# Reviewing a minibinder for a Pseudomonas Hint domain protein

The target is a Hint domain-containing protein from Pseudomonas, and the sequence used may represent just one of its domains.

Target sequence: MPGNILRKGTLLILSGPANHLHIVMNDPVYSHEHGYDGVLAVNISSIKPGVYYDPSCILTTNCHPFVRWESWVVYKEAAVFDASRLDLKVDAGEIVSHHPVSDDLYNRVRAGFEISRHLPRKIGRFIRQNHF

Starting binder, 67 residues: SDEIVALIQDLMEGISDPDGPAGTREARRAVIERLRELAETATPLERRQIAFNIRKAEELEAARAAQ

Backbone model:
Amino acid sequence: MPGNILRKGTLLILSGPANHLHIVMNDPVYSHEHGYDGVLAVNISSIKPGVYYDPSCILTTNCHPFVRWESWVVYKEAAVFDASRLDLKVDAGEIVSHHPVSDDLYNRVRAGFEISRHLPRKIGRFIRQNHF
Amino acid sequence: SDEIVALIQDLMEGISDPDGPAGTREARRAVIERLRELAETATPLERRQIAFNIRKAEELEAARAAQ
Repeated sequence: MPGNILRKGTLLILSGPANHLHIVMNDPVYSHEHGYDGVLAVNISSIKPGVYYDPSCILTTNCHPFVRWESWVVYKEAAVFDASRLDLKVDAGEIVSHHPVSDDLYNRVRAGFEISRHLPRKIGRFIRQNHF
Repeated sequence: SDEIVALIQDLMEGISDPDGPAGTREARRAVIERLRELAETATPLERRQIAFNIRKAEELEAARAAQ
């Protein structure tokens, strides 16, 4: 059983050139489409002057230790991960797990999946099929 | 520990964000030095986390310098 890959969990996963904080949206659930126990995770990025950001969920600095400046949730990059592979990488030290988000923060992030105009269709399908 | 995780985050974000807390080469080296100090009393998992991320940061810096 994946030990640290759970709903509301946080992970530093490589996204582009650097690790970014990701929020795990569900406990692992088998996905026939993917062929493994899947978790949906979405990364967070700081808001930079003059740079486009998706405003569907804006996070302030007081909501979690790793949110250290005003940030946005990058729904465009949301992805379903193989929970067992993530857990192996956590055990190997490649992925760093951190404190889970609060229920309030989770609910705000989850609500943004319904608001964002950038959510990939396959991600919306995963959410609907697994009822979270 | 929370300090190890925060320093790893600083290190990796600093490679792509020159305005961050580890955005200069000097600042990143200071973070690496602190991580190495913390590794001396860290758990086996924490030592693996530190080693992996220091190596990754150095690889990314080397790749950027080669461009």

The site consists mostly of loops. Binder helix 1 runs past target L12, F66, R68, V96, H98 and H99, while helix 3 faces target L14 and the stretch from D91 to V96.

None of these binders has been made or assayed, so all structures and binding effects are computed predictions. Each round mutates the best design so far, called the parent, and is compared with it. Mutations always refer to the binder.

## Helix 3 and the target's D91–E94 stretch

Round 1 is R48E. Binder R48 hydrogen-bonds to the backbone of target D91 and rests against A92. Placed in the parent, the mutation shifts predicted binding sharply for the worse, leaving no reliable pose. Glutamate cannot donate that hydrogen bond and brings negative charge toward an aspartate, which probably explains the loss.

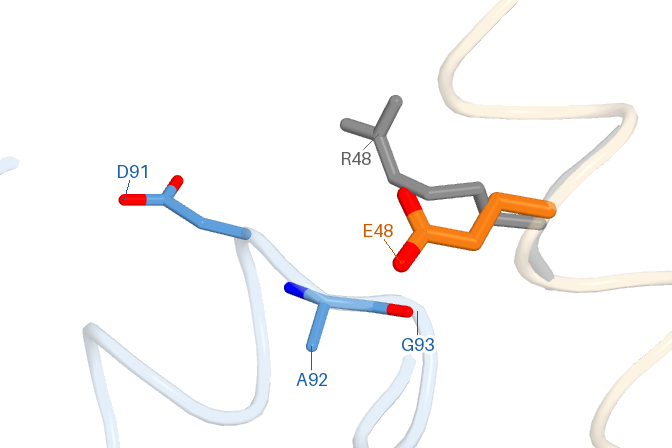
R48E overlaid on the parent's pose near target D91, A92 and G93, with the old side chain gray, the new one orange and target residues blue. Dashes in these pictures mark polar contacts in a single prediction; the text follows the consensus of the predictions, so the two can differ.

Round 2 combines A6I+L45F+F52L. Binder A6 grazes target R68, L45 lies against D91, and F52 against E94. Relative to the parent, the modelled association weakens greatly. The variant finds no dependable placement, so although it reshapes both helix 3 contacts, no single mutation can be blamed.

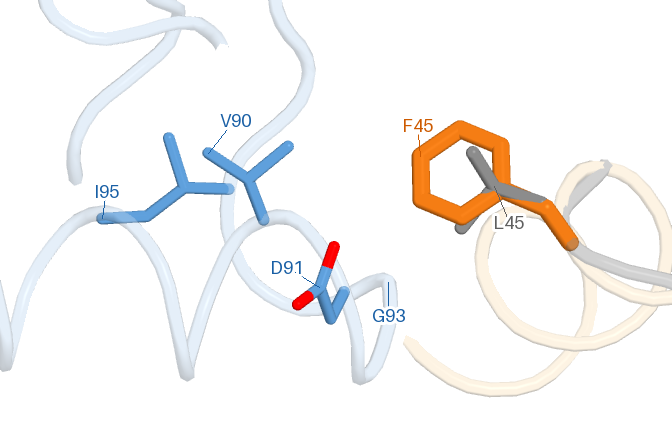
L45F overlaid on the parent's pose beside target V90, D91 and G93.

## Helix 1 at target F66 and R68, with helix 3 alongside

Round 3 tries A6F+L60V, where binder A6 and L60 only brush target R68 and P17, respectively. Benchmarked against the parent, the variant ranks higher for predicted binding and becomes the new parent. Binder F6 packs against target P65, F66 and R68, and its backbone hydrogen-bonds to R68. Binder V60 makes no lasting contact, and Q9 stops packing against target R68. The ring plausibly covers surface that alanine cannot reach, though this round does not separate the two mutations.

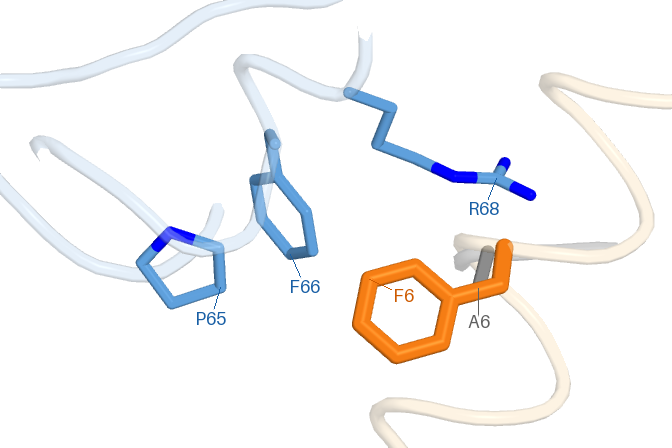
A6F beside target P65, F66 and R68.

Round 4 is S1N+I8S+L45R. Binder S1 lightly touches target H98, I8 skims L12, N19 and V96, and L45 meets D91. The computed result is much weaker binding, with no trustworthy pose. Arginine might seem a natural partner for aspartate, but this combination gives up two hydrophobic side chains, which may support the binder's own helix packing as well as the interface.

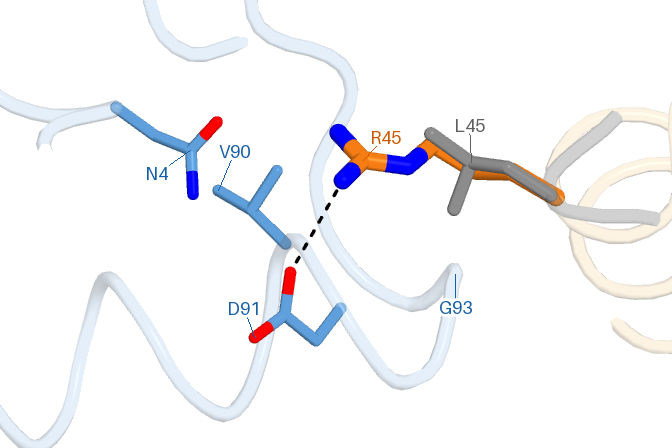
L45R near target V90, D91 and G93.

Round 5 introduces I8W+Q9F+N53S. Binder I8 has only glancing contacts, Q9 packs against target L12 and F66 and hydrogen-bonds to R68, and N53 barely reaches G93 in this parent. With these mutations, the binder is predicted to underperform the parent badly. Its pose shifts: W8 meets target L12 and V96, F9 meets L12, N19 and R68, and S53 holds no steady contact. The new aromatic packing apparently fails to offset the displacement and the loss of glutamine's hydrogen bond.

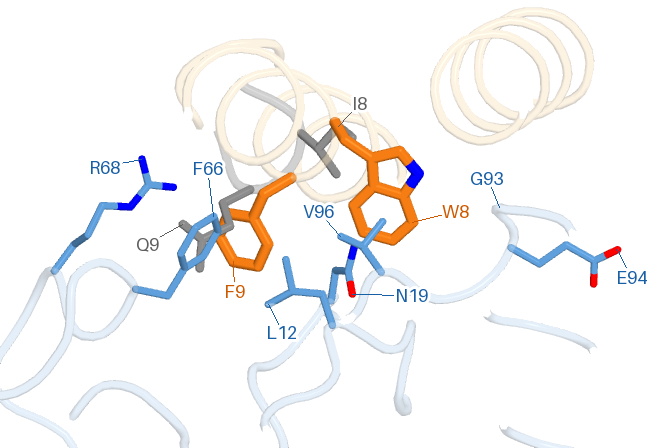
Q9F and I8W among target L12, N19, F66, R68 and V96.

## The contact with target E94 and its surroundings

Round 6 makes the single mutation F52Y, at a ring that lies against target E94. In this variant, predicted binding is stronger than in the parent, and Y52 is carried forward. It keeps the E94 packing, while binder M12 gains contact with target A18. A hydroxyl may suit this polar neighborhood, but no new hydrogen bond appears, so the contacts do not fully explain the gain.

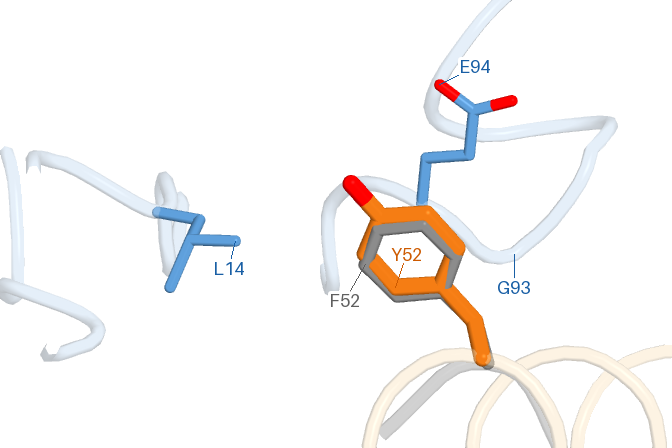
F52Y beside target L14, G93 and E94.

Round 7 is D2N+Y52H+N53H. In the current parent, binder D2 hydrogen-bonds to target H98 and H99, Y52 packs against E94, and N53 hydrogen-bonds to N19. Together, the mutations shift predicted binding unfavorably. Binder N2 keeps only the H98 bond, H52 still meets E94, and H53 merely grazes G93, E94 and V96. Binder F6 picks up target P65, but Q9 loses its hydrogen bonds to F66 and R68, and M12 leaves A18. The thinner polar network is a likely cause.

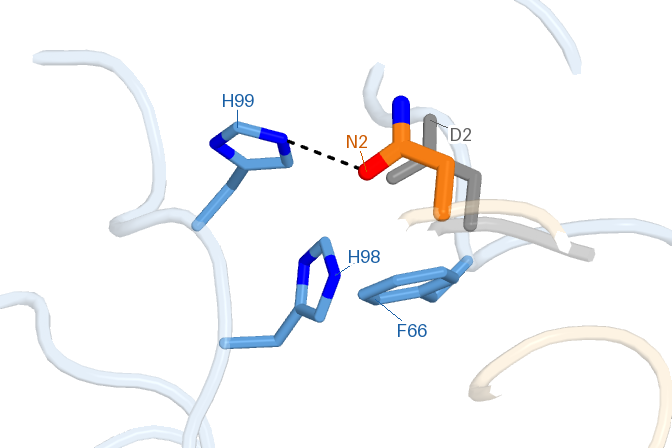
D2N near target F66, H98 and H99.

Round 8 pairs R48Y+Q49I. Binder R48 bonds to the target's D91 backbone and touches A92, while Q49 lies across G93 and V96. Relative to the parent, the predicted association is far weaker, and no convincing complex forms. As in round 1, position 48 loses a flexible, positive hydrogen-bond donor, although the branched isoleucine at 49 could also contribute.

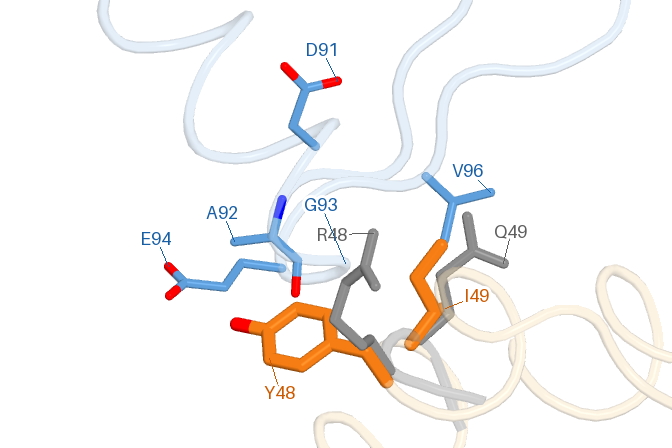
R48Y and Q49I overlaid on the parent's pose along target D91–E94 and V96.

## Helix 1 from target R68 to H98

Round 9 tests F6E alone. Binder F6 packs against target F66 and R68, with a backbone hydrogen bond to R68. Against the parent, the variant ranks lower for predicted binding. Binder E6 scarcely touches R68 and forms no salt bridge. Elsewhere, binder I8 gains target V96, but D2 loses its H98 bond and V60 loses a P17 contact present in this parent. This isolates position 6 and suggests that a ring against R68 is worth more here than an opposite charge.

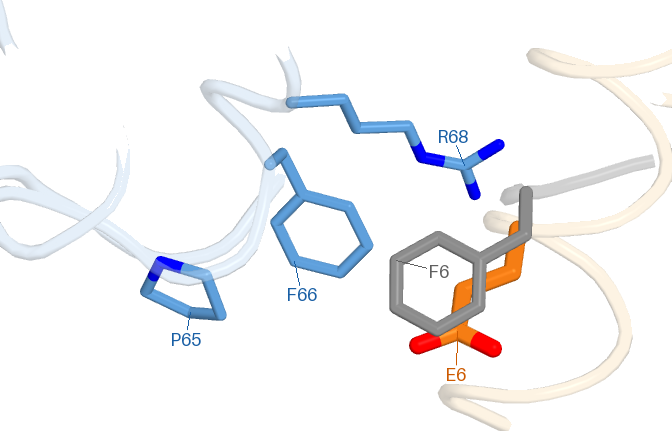
F6E beside target P65, F66 and R68.

Round 10 is F6K+L45I, replacing the same ring at target F66 and R68 along with the leucine against D91. The calculation gives much weaker binding and no settled pose. Lysine removes the ring and puts positive charge near target R68, a plausible liability, but the effect of branching at binder position 45 cannot be separated from it.

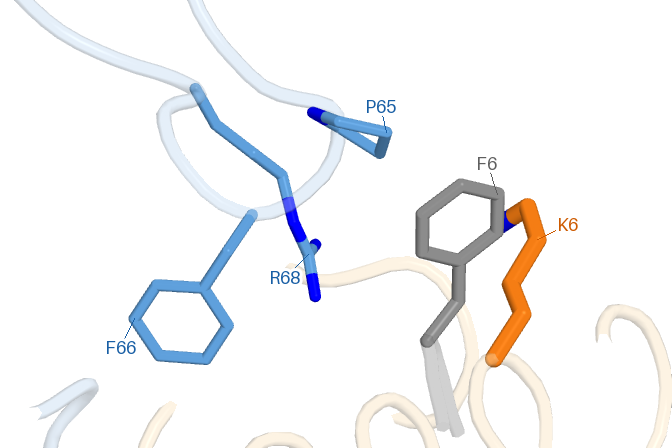
F6K beside target P65, F66 and R68.

Round 11 combines S1D+V5G+Q49Y. Binder S1 has no stable contact, V5 sits against target F66 and H98, and Q49 against G93 and V96. So mutated, the binder is expected to fall far short of the parent, and its placement is unresolved. Glycine removes nonpolar packing and tends to destabilize helices, while tyrosine may crowd the target's loop.

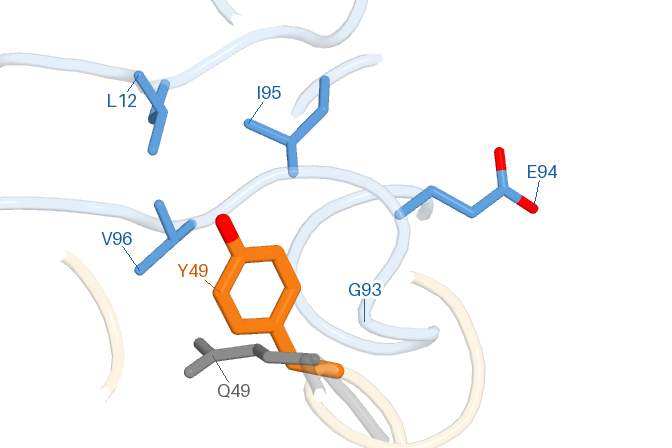
Q49Y near target L12, G93, E94 and V96.

Round 12 tries D2T+V5F. Binder D2 bonds to target H98 and H99, and V5 fits against F66 and H98. Modelled binding is much weaker in this variant than in the parent. Binder F5 reaches widely, to target L12, L21, F66, V96 and H98, yet T2 only brushes H98 and Q9 loses its bond to the F66 backbone. The extra bulk seemingly cannot compensate for the lost hydrogen bonds, and may itself disturb them.

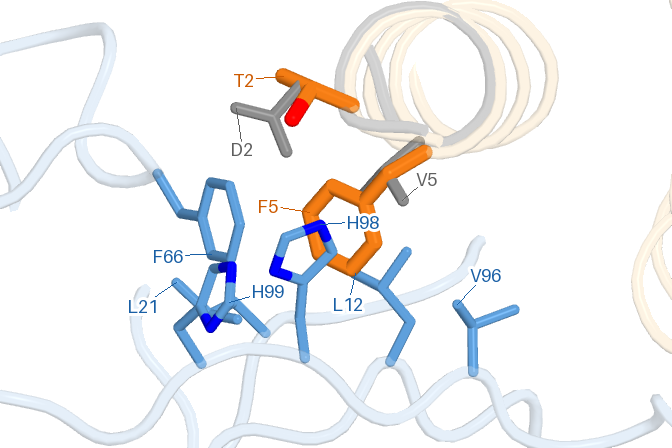
V5F and D2T among target L12, L21, F66, V96, H98 and H99.

## Across both binding helices

Round 13 is Y52E+K56M. Binder Y52 rests on target E94, and K56 on L14. Introduced into the parent, the pair lowers predicted binding. Binder E52 packs against target G93 and E94, putting like charges close together, and M56 contacts E94 instead of L14. Binder N53 trades target N19 for the G93 backbone, I8 gains V96, and M12 and V60 lose A18 and P17. Repulsion at E94 is a likely factor, perhaps worsened by removing the nearby lysine.

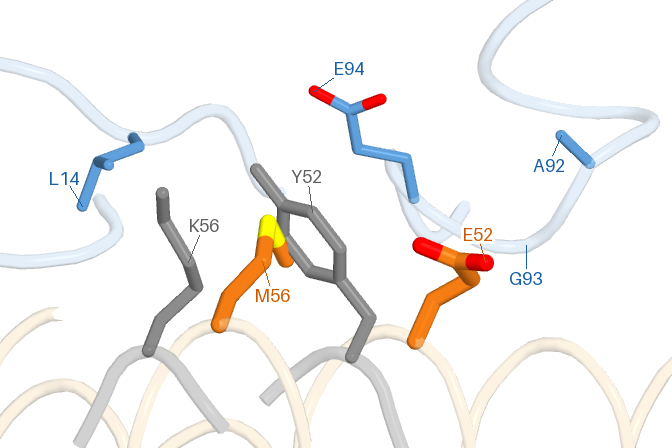
Y52E and K56M near target L14, G93 and E94.

Round 14 brings D2Y+Q9N+Y52R. Binder D2 bonds to target H98 and H99, Q9 packs against L12 and F66 while bonding to the F66 backbone and R68, and Y52 covers E94. Compared with the parent, the computed association weakens drastically, with no credible pose. Asparagine may be too short to replace glutamine, but the other two mutations could matter as much.

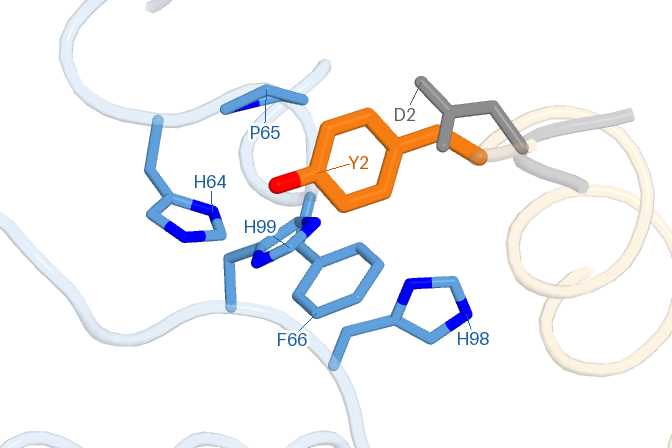
D2Y near target F66, H98 and H99.

Round 15 is D10P+L45A+Y52Q. Binder D10 forms a salt bridge with target R68, while L45 and Y52 pack against D91 and E94. The variant ranks far below the parent for predicted binding and has no well-defined pose. Proline removes the charge pair and probably distorts helix 1, just as helix 3 loses packing surface.

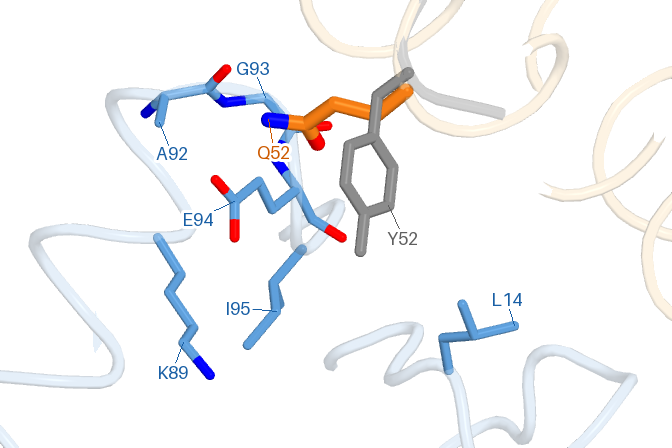
Y52Q overlaid on the parent's pose near target L14, G93 and E94.

Round 16 tests D2R alone, at the aspartate bonded to target H98 and H99. Computed binding is far weaker, and the binder finds no reliable position. Arginine is longer and cannot accept hydrogen bonds through its side chain as aspartate does. Positive charge is also unfavorable at the start of a helix, so both interface and fold may suffer.

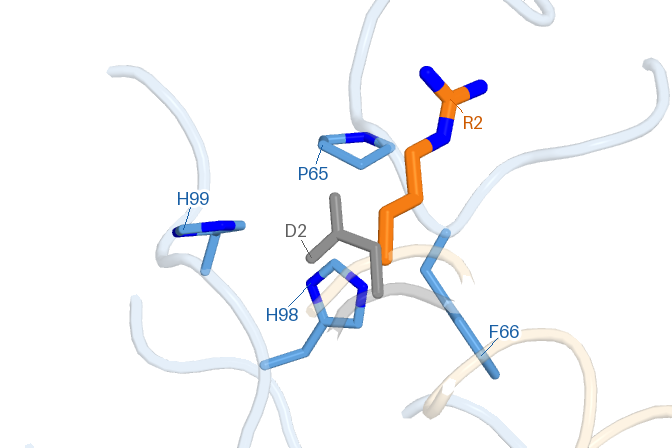
D2R near target F66, H98 and H99.

Round 17 combines V5N+D17E+Y52R. Binder V5 meets target F66 and H98, binder D17 forms a salt bridge with target K48, and Y52 lies on E94. With these in place, the binder is predicted to trail the parent by a wide margin, with no clear pose. Asparagine probably suits valine's nonpolar spot poorly, and any attraction between binder R52 and target E94 does not rescue the combination.

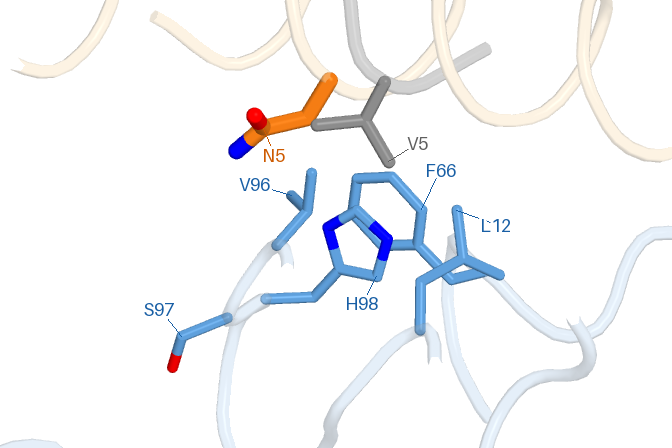
V5N among target L12, F66, V96 and H98.

Round 18 is G20S+R48K+N53W. Binder G20 makes no steady contact, R48 bonds to the target's D91 backbone and touches A92, and N53 bonds to N19. Predicted binding is stronger in this variant than in the parent, and all three mutations are kept. Binder K48 preserves arginine's contacts, and S20 stays off the target. Binder W53 packs against target L14 and hydrogen-bonds to the E94 backbone. Binder M12 moves from target A18 and N19 to L12 and H20, I8 gains V96, and D2 loses its H98 bond. Tryptophan's pairing of a broad ring with a donor is a plausible source of the gain, though it is not tested alone.

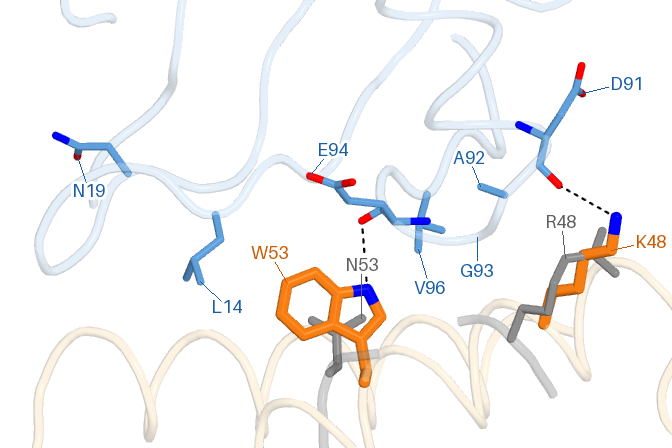
R48K and N53W near target L14, N19, D91, A92 and E94.

## The complete interface

The best design overall comes from round 18 and carries A6F+G20S+R48K+F52Y+N53W+L60V. Its predicted binding is far better than the starting binder's, and its interface is modelled with confidence.

Final binder: SDEIVFLIQDLMEGISDPDSPAGTREARRAVIERLRELAETATPLERKQIAYWIRKAEEVEAARAAQ

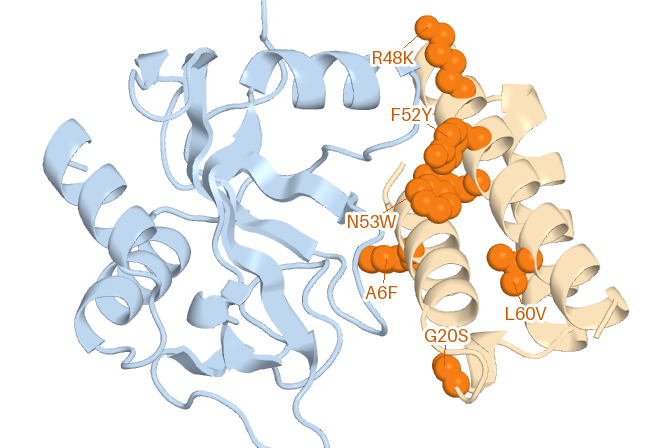
The whole final complex, with the target pale blue, the binder pale orange and side chains that differ from the start as orange spheres.

## What the target asks of a binder

On helix 1, the predictions favor an aspartate at position 2 for target H99, a compact hydrophobic residue at 5 for F66, V96 and H98, and an aromatic ring at 6 for F66 and R68. Binder Q9 supplies hydrogen bonds to the target's F66 backbone and R68, and D10 supplies the salt bridge to R68. Binder I8, M12 and I15 add nonpolar contact across target V96, L12 and L14, while S16 bonds to the P17 backbone and H20.

On helix 3, they favor a flexible positive donor at 48 for the target's D91 backbone, tyrosine at 52 against G93 and E94, and tryptophan at 53 between L14 and the E94 backbone. Binder L45 and Q49 are sensible to keep, although they are only ever mutated alongside other positions.

The clearest things to avoid, each predicted from a single mutation, are arginine at binder position 2 and glutamate at 6 or 48. Combined mutations also argue against an acid facing target E94, glycine or proline within helix 1, and added bulk at the expense of hydrogen bonds. Overall, the models favor aromatic packing at binder positions 6, 52 and 53, with the bonds to the target's backbone preserved.